# Side-chain substitutions in a minibinder against an McjB-domain protein

The chemical problem at this site is to cover exposed aromatic and aliphatic side chains while accommodating the charges and backbone polar groups among them. The target is a microcin J25-processing protein McjB C-terminal domain-containing protein from unclassified Acidobacteriota, and the binder is a helical protein of 63 residues.

Target sequence: MFWKSFLGLLAYDVFLPRQKFSGVHRIVRDWPVRRSEVGAETVQRVCNAVNHALMWYPKRVMCLQRAAVTTCLLRNQGVPARMILGAQKYPFRAHAWVEVDGRPVNETNSDVQLKYGVWEKC

Starting binder: DKLAEAIFFVSEYYEKNPDPKTQKLGEEFYDALFSKDPREKVIKVLEKFDSEDFADLIEYLKQ

The predicted pose of the binder on its target:
């Protein structure tokens, strides 16, 4: 799981040049949920692996990259995860995060759904 | 999809240029995004603030 997470982060940086968000949207929107057995700890296991890969990754990883990779990896494990794209007004800021069963996952700030107006659910 | 790209562009612009004019741009941009006709209104907001930094984005949105 660590190496899949690390390679996912690397693939993003190789194939999705910075500032090309429309490509990311398309890839995540079309990424299938694989048919797989989903265990009670699957979401936590994937999120932990992504966080572990972030510790070793040699570049700062922005929220869009983290959310896109996490969503795709969860879907590969059979979890119907969605990447959420949102914005807040005061100050204006974009944020991307992942939801499973309508709840944010791997977010330290549980009020992300309150702070950000949702633009798109992928 | 083009509006999602604009959201992240303006977010980065706002972060790199933290002045009162940029804050007002962000607030107006947000209101345009969540309006009934977001694409047209977003373009008008960006044109109103008349920055060379948005010229390519504005052209992209008009396509």

Nothing here is measured in a laboratory: structures and outcomes alike are computed. Each candidate carries substitutions in the incumbent, the best binder so far, and is compared with it.

## 1. Binder positions 5 and 34

The candidate combines p.Glu5Tyr and p.Phe34Pro. Binder Glu5 rests against target Phe21 and hydrogen-bonds to Ser22, while binder Phe34 covers target Gly117 and Trp119. It would seem that the pair leaves predicted affinity lower.

Tyr5 still meets target Phe21 but lacks the hydrogen bond, and Pro34 makes no lasting contact. Proline removes an aromatic surface and may distort helix 2, although either substitution could be responsible.

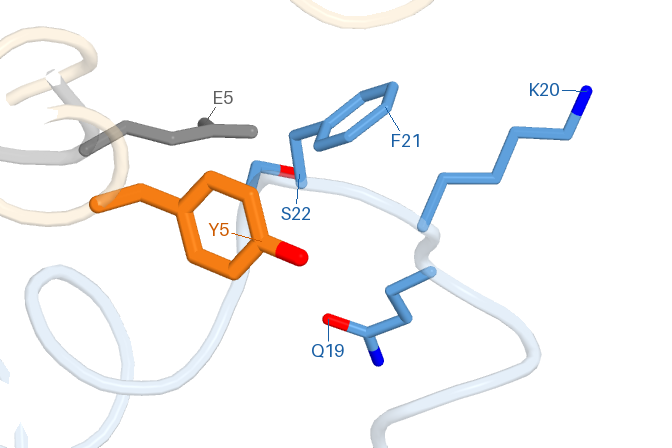
Binder p.Glu5Tyr near target Phe21 and Ser22, with the old side chain gray, the new one orange and target residues blue. Dashes in these pictures mark polar contacts in a single prediction; only those that persist from model to model count as bonds in the text.

## 2. Binder positions 31 and 38

Here p.Asp31Thr alters a salt-bridge partner of target Lys89, and p.Pro38Lys a residue lying against target Trp119. Predicted binding goes down.

Both new side chains only graze those partners. Threonine cannot balance the lysine's charge, and flexible Lys38 probably fits the indole less well than a compact proline ring.

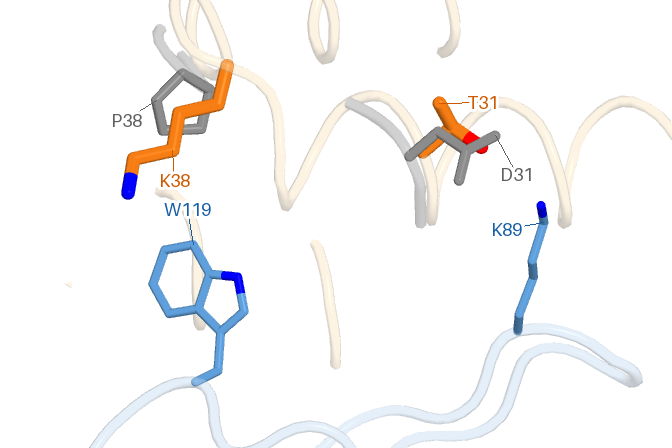
Binder p.Asp31Thr and p.Pro38Lys with target Lys89 and Trp119.

## 3. Binder positions 8, 10 and 33

The substitutions are p.Phe8Ser, p.Val10Ile and p.Leu33Glu. Binder Phe8 sits among target Phe21, Leu64, Leu85 and Ala94. Binder Val10 and Leu33 both touch target Phe92, and Leu33 also reaches Trp119. The outcome for modelled engagement of the target is a loss.

The pose shifts. Ser8 scarcely reaches the target leucines, Ile10 keeps target Phe92, and Glu33 retains only Trp119. Polar groups in place of large nonpolar ones plausibly leave this hydrophobic surface poorly covered.

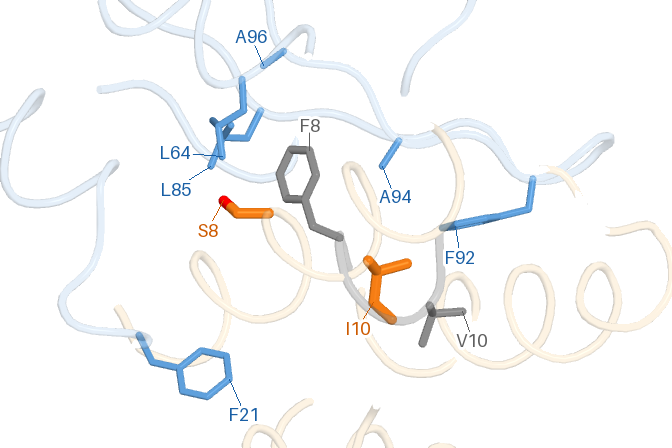
Binder p.Phe8Ser and p.Val10Ile with target Phe21, Leu64, Leu85, Phe92 and Ala94.

## 4. Binder positions 5 and 34

With p.Glu5Leu and p.Phe34Leu, leucine replaces the binder's contacts with target Phe21 and Ser22 and with target Gly117 and Trp119, respectively. Carrying both, the binder is severely impaired in predicted binding relative to the incumbent.

The complex is too uncertain for contacts to be assigned. Nonpolar character alone may be insufficient at position 34, but the loss of Glu5 confounds that reading.

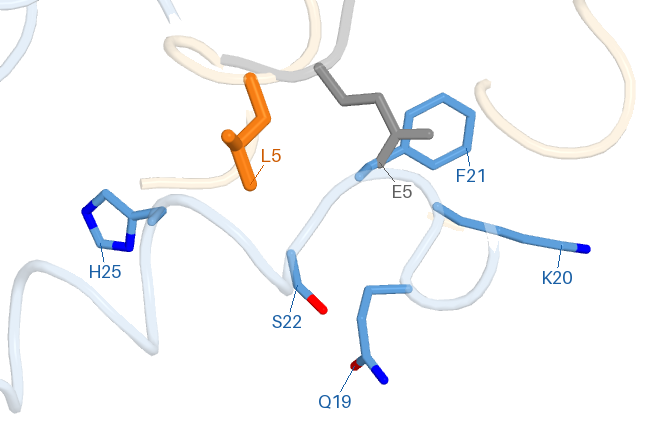
Binder p.Glu5Leu near target Phe21, Ser22 and His25.

## 5. Binder positions 1, 28 and 44

This candidate carries p.Asp1Ser, p.Glu28Arg and p.Lys44Ala. Binder Asp1 lies near the like charge of target Glu120, while the other residues have no persistent target contact. These substitutions would seem to leave predicted affinity about where it was.

Ser1 hydrogen-bonds to target Glu120 and, through a backbone bond, to His25. Arg28 and Ala44 stay out of the interface. Relieving the apparent repulsion brings no evident benefit in this combination, and the starting design remains the incumbent.

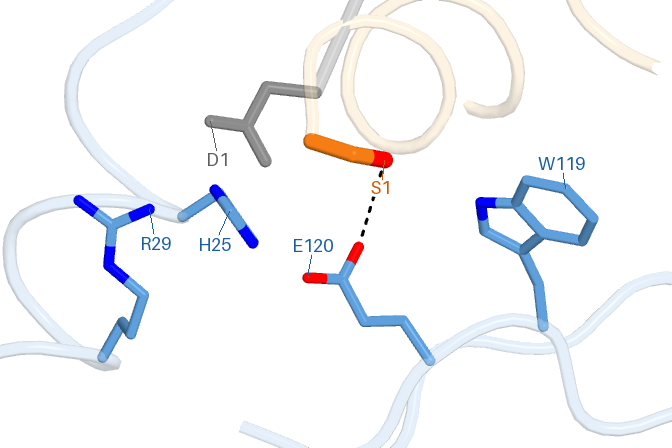
Binder p.Asp1Ser near target His25 and Glu120.

## 6. Binder positions 3 and 44

Substitution p.Leu3Val shortens a side chain touching target Trp119, and p.Lys44Glu reverses a charge outside the interface. Predicted binding goes up, and this candidate becomes the incumbent.

Val3 still touches target Trp119, Glu44 has no stable partner on the target, and binder Phe34 loses its Trp119 contact in this model. The contacts do not explain the gain.

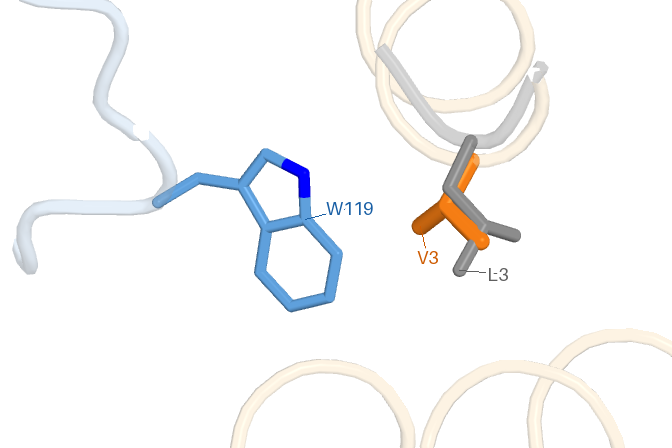
Binder p.Leu3Val beside target Trp119.

## 7. Binder positions 8, 29 and 33

The set comprises p.Phe8Asn, p.Phe29Tyr and p.Leu33Ile. Binder Phe8 occupies the hydrophobic patch around target Leu64 and Leu85, Phe29 touches target Phe92, and Leu33 spans target Phe92 and Trp119. The result for computed engagement is a large loss.

Asn8 keeps only target Leu64, Tyr29 preserves its contact, and Ile33 merely brushes target Ala87 and Trp119. As in candidate 3, positions 8 and 33 lose coverage together, which probably accounts for the result without showing which matters more.

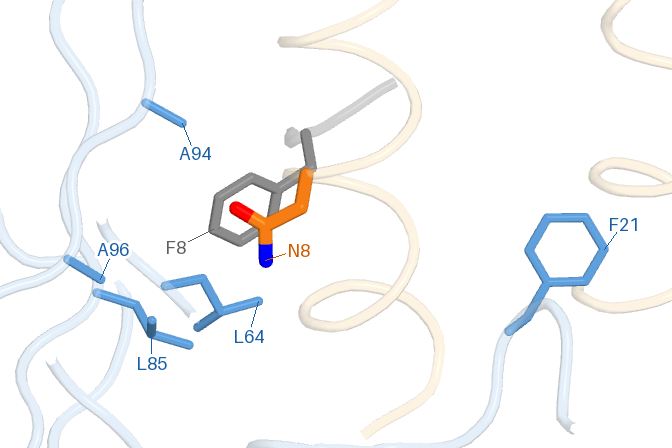
Binder p.Phe8Asn with target Phe21, Leu64, Leu85 and Ala94.

## 8. Binder positions 5, 27 and 33

Here p.Glu5Gln, p.Glu27Lys and p.Leu33Phe are combined. In the incumbent, Glu5 touches target Lys20 and Phe21 and hydrogen-bonds to Ser22. Binder Glu27 meets target Lys89 and Tyr90, and Leu33 spans target Phe92 and Trp119. With these substitutions, the binder is strongly impaired in predicted binding.

Gln5 lies along target Phe21 to Gly23 without the hydrogen bonds. Lys27 loses target Lys89, possibly through charge repulsion, and Phe33 loses target Phe92. Binder Val3 and Pro38 also leave target Trp119, suggesting that the larger ring disturbs its neighbors.

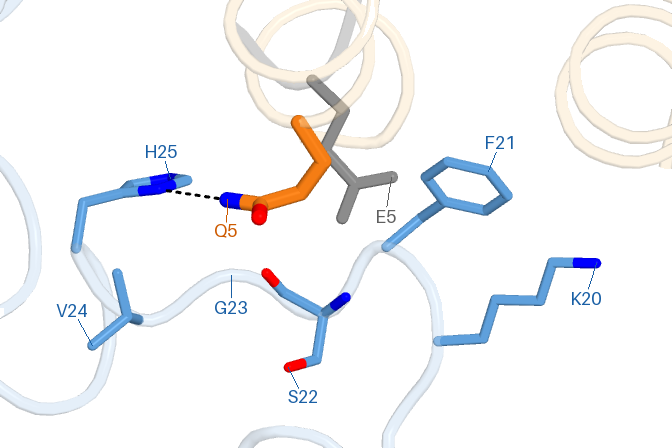
Binder p.Glu5Gln beside target Lys20, Phe21, Ser22 and Gly23.

## 9. Binder positions 1, 4 and 7

The substitutions are p.Asp1Ser, p.Ala4Ser and p.Ile7Met. Binder Asp1 hydrogen-bonds to target Trp119 but sits near acidic Glu120, Ala4 touches target Phe21, and Ile7 touches target Ala94 and Trp119. It would seem that the set leaves predicted affinity higher, and all three pass into the new incumbent.

Both serines hydrogen-bond to target Glu120. Met7 keeps the isoleucine's partners and adds target Leu85, Gly86 and Ala87, presumably because its unbranched chain reaches farther along the strand. Binder Glu5 moves to target His25, so its bonds to Ser22 appear dispensable here. Since p.Asp1Ser brings no gain in candidate 5, Ser4, Met7 or the combination is the likelier cause.

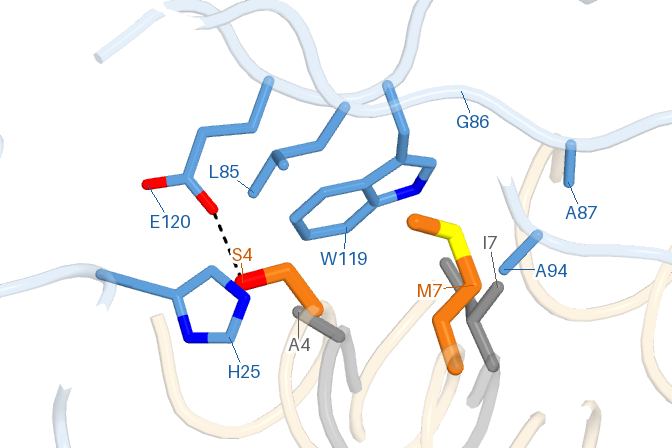
Binder p.Ile7Met and p.Ala4Ser with target Leu85, Gly86, Ala87, Trp119 and Glu120.

## 10. Binder positions 23, 48 and 56

Substitutions p.Gln23Glu and p.Lys48Glu affect residues without regular target contacts. They accompany p.Asp56Ala, at a residue that touches target Phe21 and forms a salt bridge with Lys20. Predicted binding stays roughly put, and the incumbent is kept.

Neither glutamate engages the target, Ala56 makes only glancing contact, and a salt bridge between binder Glu15 and target Arg93 also disappears. These ion pairs may contribute little because water competes for their charges.

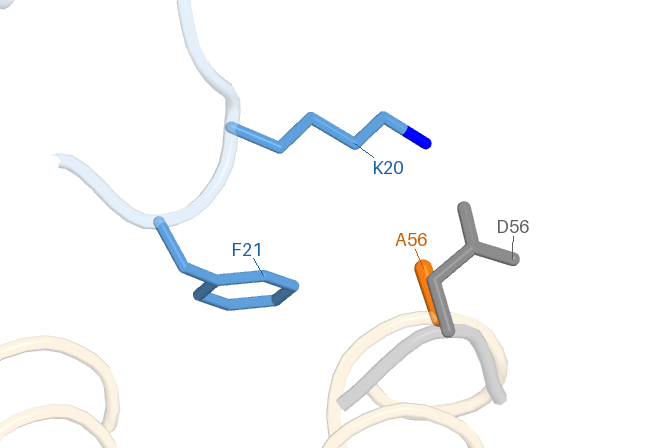
Binder p.Asp56Ala near target Lys20 and Phe21.

## 11. Binder positions 11, 34 and 57

The candidate carries p.Ser11Trp, p.Phe34Thr and p.Leu57Arg. Binder Ser11 hydrogen-bonds to the backbone of target Ala94, Phe34 now covers target Gly117, Val118 and Trp119, and Leu57 touches target Phe21. The outcome for modelled engagement is a steep loss.

Trp11 touches target Met62 and Phe92 to Ala94 but forfeits the hydrogen bond, while binder Tyr14 loses target Pro91 and Phe92. Thr34 hardly reaches target Trp119, and Arg57 disengages. The added bulk apparently cannot compensate for the contacts surrendered.

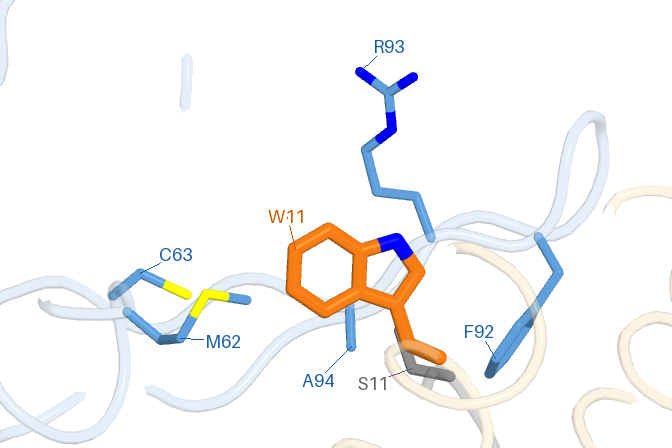
Binder p.Ser11Trp with target Met62, Phe92, Arg93 and Ala94.

## 12. Binder positions 5, 15 and 57

Here p.Glu5Lys, p.Glu15Leu and p.Leu57Phe alter the residues that meet target His25, Arg93 and Phe21, respectively. So substituted, the binder is greatly impaired in predicted binding.

It adopts a different pose, with Leu15 against target Phe21 and neither Lys5 nor Phe57 in sustained contact. Removing acidic groups that face a partly basic surface may contribute, but the rearrangement obscures individual effects.

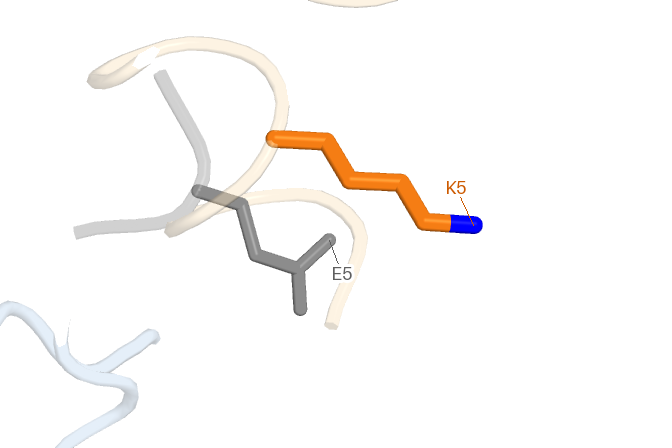
Binder p.Glu5Lys, with the old binder laid onto the new pose and no target residue near enough to draw.

## 13. Binder positions 36 and 56

Substitution p.Lys36Glu changes a loop residue with no fixed target partner, and p.Asp56Ala changes the contact with target Lys20 and Phe21. The pair would seem to leave predicted affinity essentially unchanged, so the incumbent stands.

Glu36 remains unengaged, Ala56 only skims its partners, and binder Ser4 gains a hydrogen bond to target His25. In agreement with candidate 10, the salt bridge to target Lys20 appears expendable.

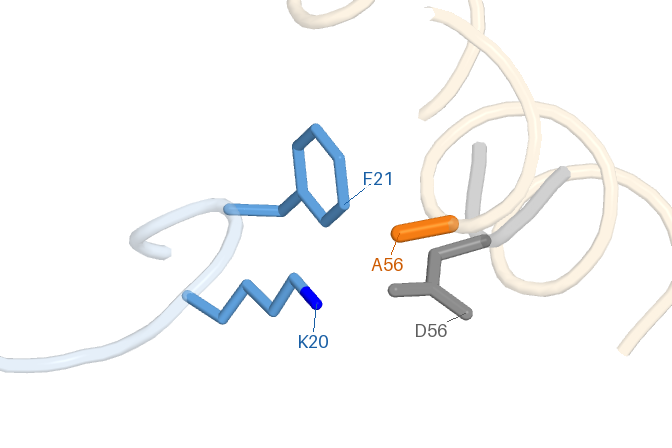
Binder p.Asp56Ala beside target Lys20 and Phe21.

## 14. Binder positions 5 and 33

This candidate pairs p.Glu5Arg, at the contact with target His25, with p.Leu33Phe, between target Phe92 and Trp119. Predicted binding goes down.

Arg5 touches target Phe21 and hydrogen-bonds to the Ser22 backbone, but binder Ser1 loses its bonds to target Glu120. As in candidate 8, Phe33 misses target Phe92 and binder Val3 leaves target Trp119. The repetition suggests a poorly fitting ring, although Glu5 is replaced in both cases.

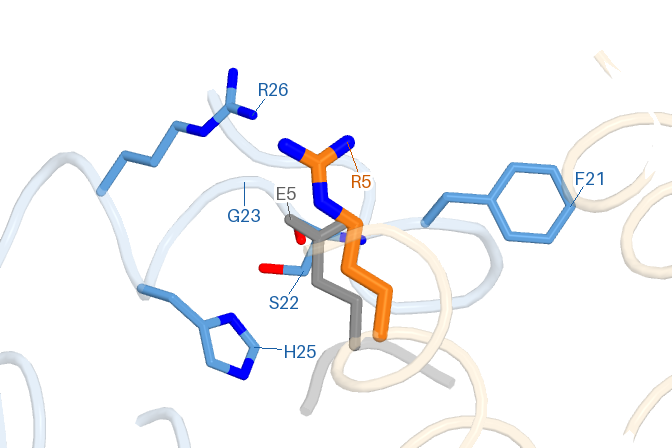
Binder p.Glu5Arg near target Phe21, Ser22 and His25.

## 15. Binder positions 1 and 34

The substitutions are p.Ser1Phe and p.Phe34Lys. Binder Ser1 hydrogen-bonds to target Glu120, and Phe34 covers target Gly117 to Trp119. The effect on computed engagement is a large loss.

Phe1 lies against target His25, Arg29 and Glu120 without hydrogen bonding, and Lys34 has no enduring contact. A ring at the terminus apparently cannot replace the one over the target strand, and the lost polar bonds may add to the cost.

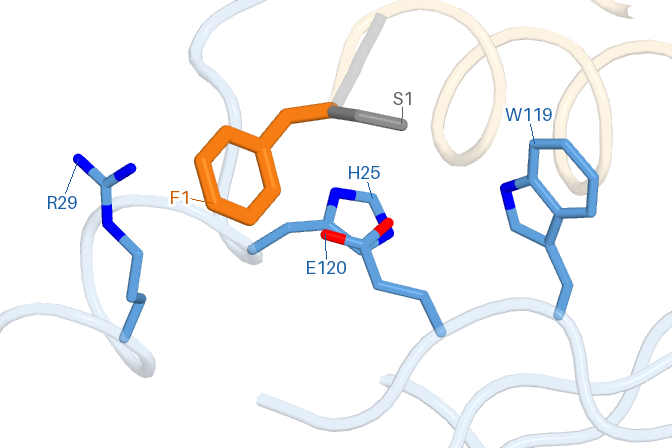
Binder p.Ser1Phe with target His25, Arg29 and Glu120.

## 16. Binder positions 4 and 33

Substitution p.Ser4Phe replaces a hydrogen-bond partner of target Glu120, and p.Leu33Ala truncates the residue spanning target Phe92 and Trp119. Carrying both, the binder is impaired in predicted binding relative to the incumbent.

Phe4 reaches target His25, Leu64 and Leu85, but both it and binder Ser1 lack hydrogen bonds to target Glu120. Ala33 retains only a faint contact with target Trp119. These losses probably outweigh the new nonpolar contacts.

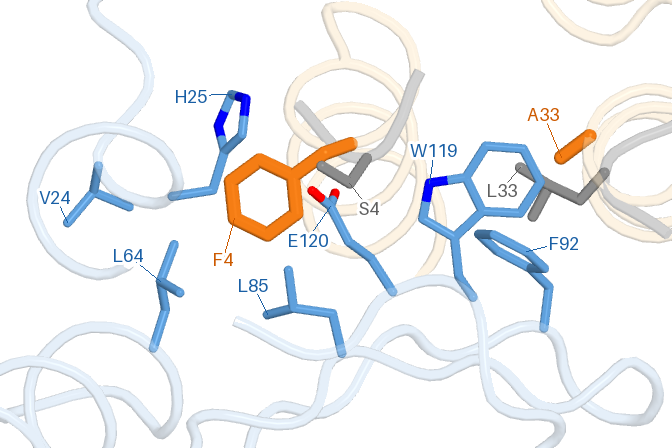
Binder p.Ser4Phe and p.Leu33Ala with target His25, Leu64, Leu85, Phe92, Trp119 and Glu120.

## The resulting design and what the target favors

The best design is candidate 9, which carries p.Asp1Ser, p.Leu3Val, p.Ala4Ser, p.Ile7Met and p.Lys44Glu. Its interface is confidently modelled, and its predicted binding is far better than that of the starting design.

Final binder: SKVSEAMFFVSEYYEKNPDPKTQKLGEEFYDALFSKDPREKVIEVLEKFDSEDFADLIEYLKQ

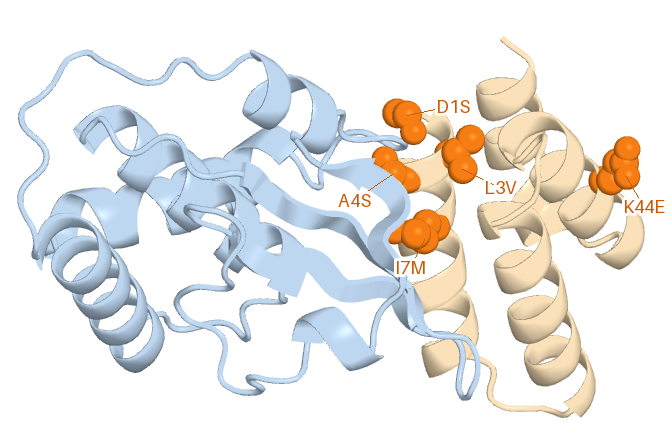
The final complex, with the target pale blue, the binder pale orange and side chains that differ from the start as orange spheres.

The predictions favor a close-fitting hydrophobic face on binder helices 1 and 2. It has flexible Met7 along target Leu85 to Ala87, aromatic Phe8 over target Leu64 and Leu85, Leu33 between target Phe92 and Trp119, and aromatic Phe34 over target Gly117 to Trp119. Binder Val3 and Pro38 add to the cover of target Trp119, while Val10, Tyr14, Phe29 and Tyr30 surround target Phe92.

Among polar contacts, the models favor small hydroxyl side chains at binder positions 1 and 4 for target Glu120, and at position 11 for the backbone of target Ala94. Acidic residues at binder positions 27 and 31 suit target Lys89, whereas the salt bridge from binder Asp56 appears optional.

The predictions argue against polar residues at binder position 8, bulky rings at positions 1, 4 and 11, and every tested replacement of binder Glu5, Leu33, Phe34 or Leu57. Because substitutions are always tested in groups, these preferences remain inferences, best supported at positions 5, 33 and 34, where varied replacements consistently accompany weaker predicted binding.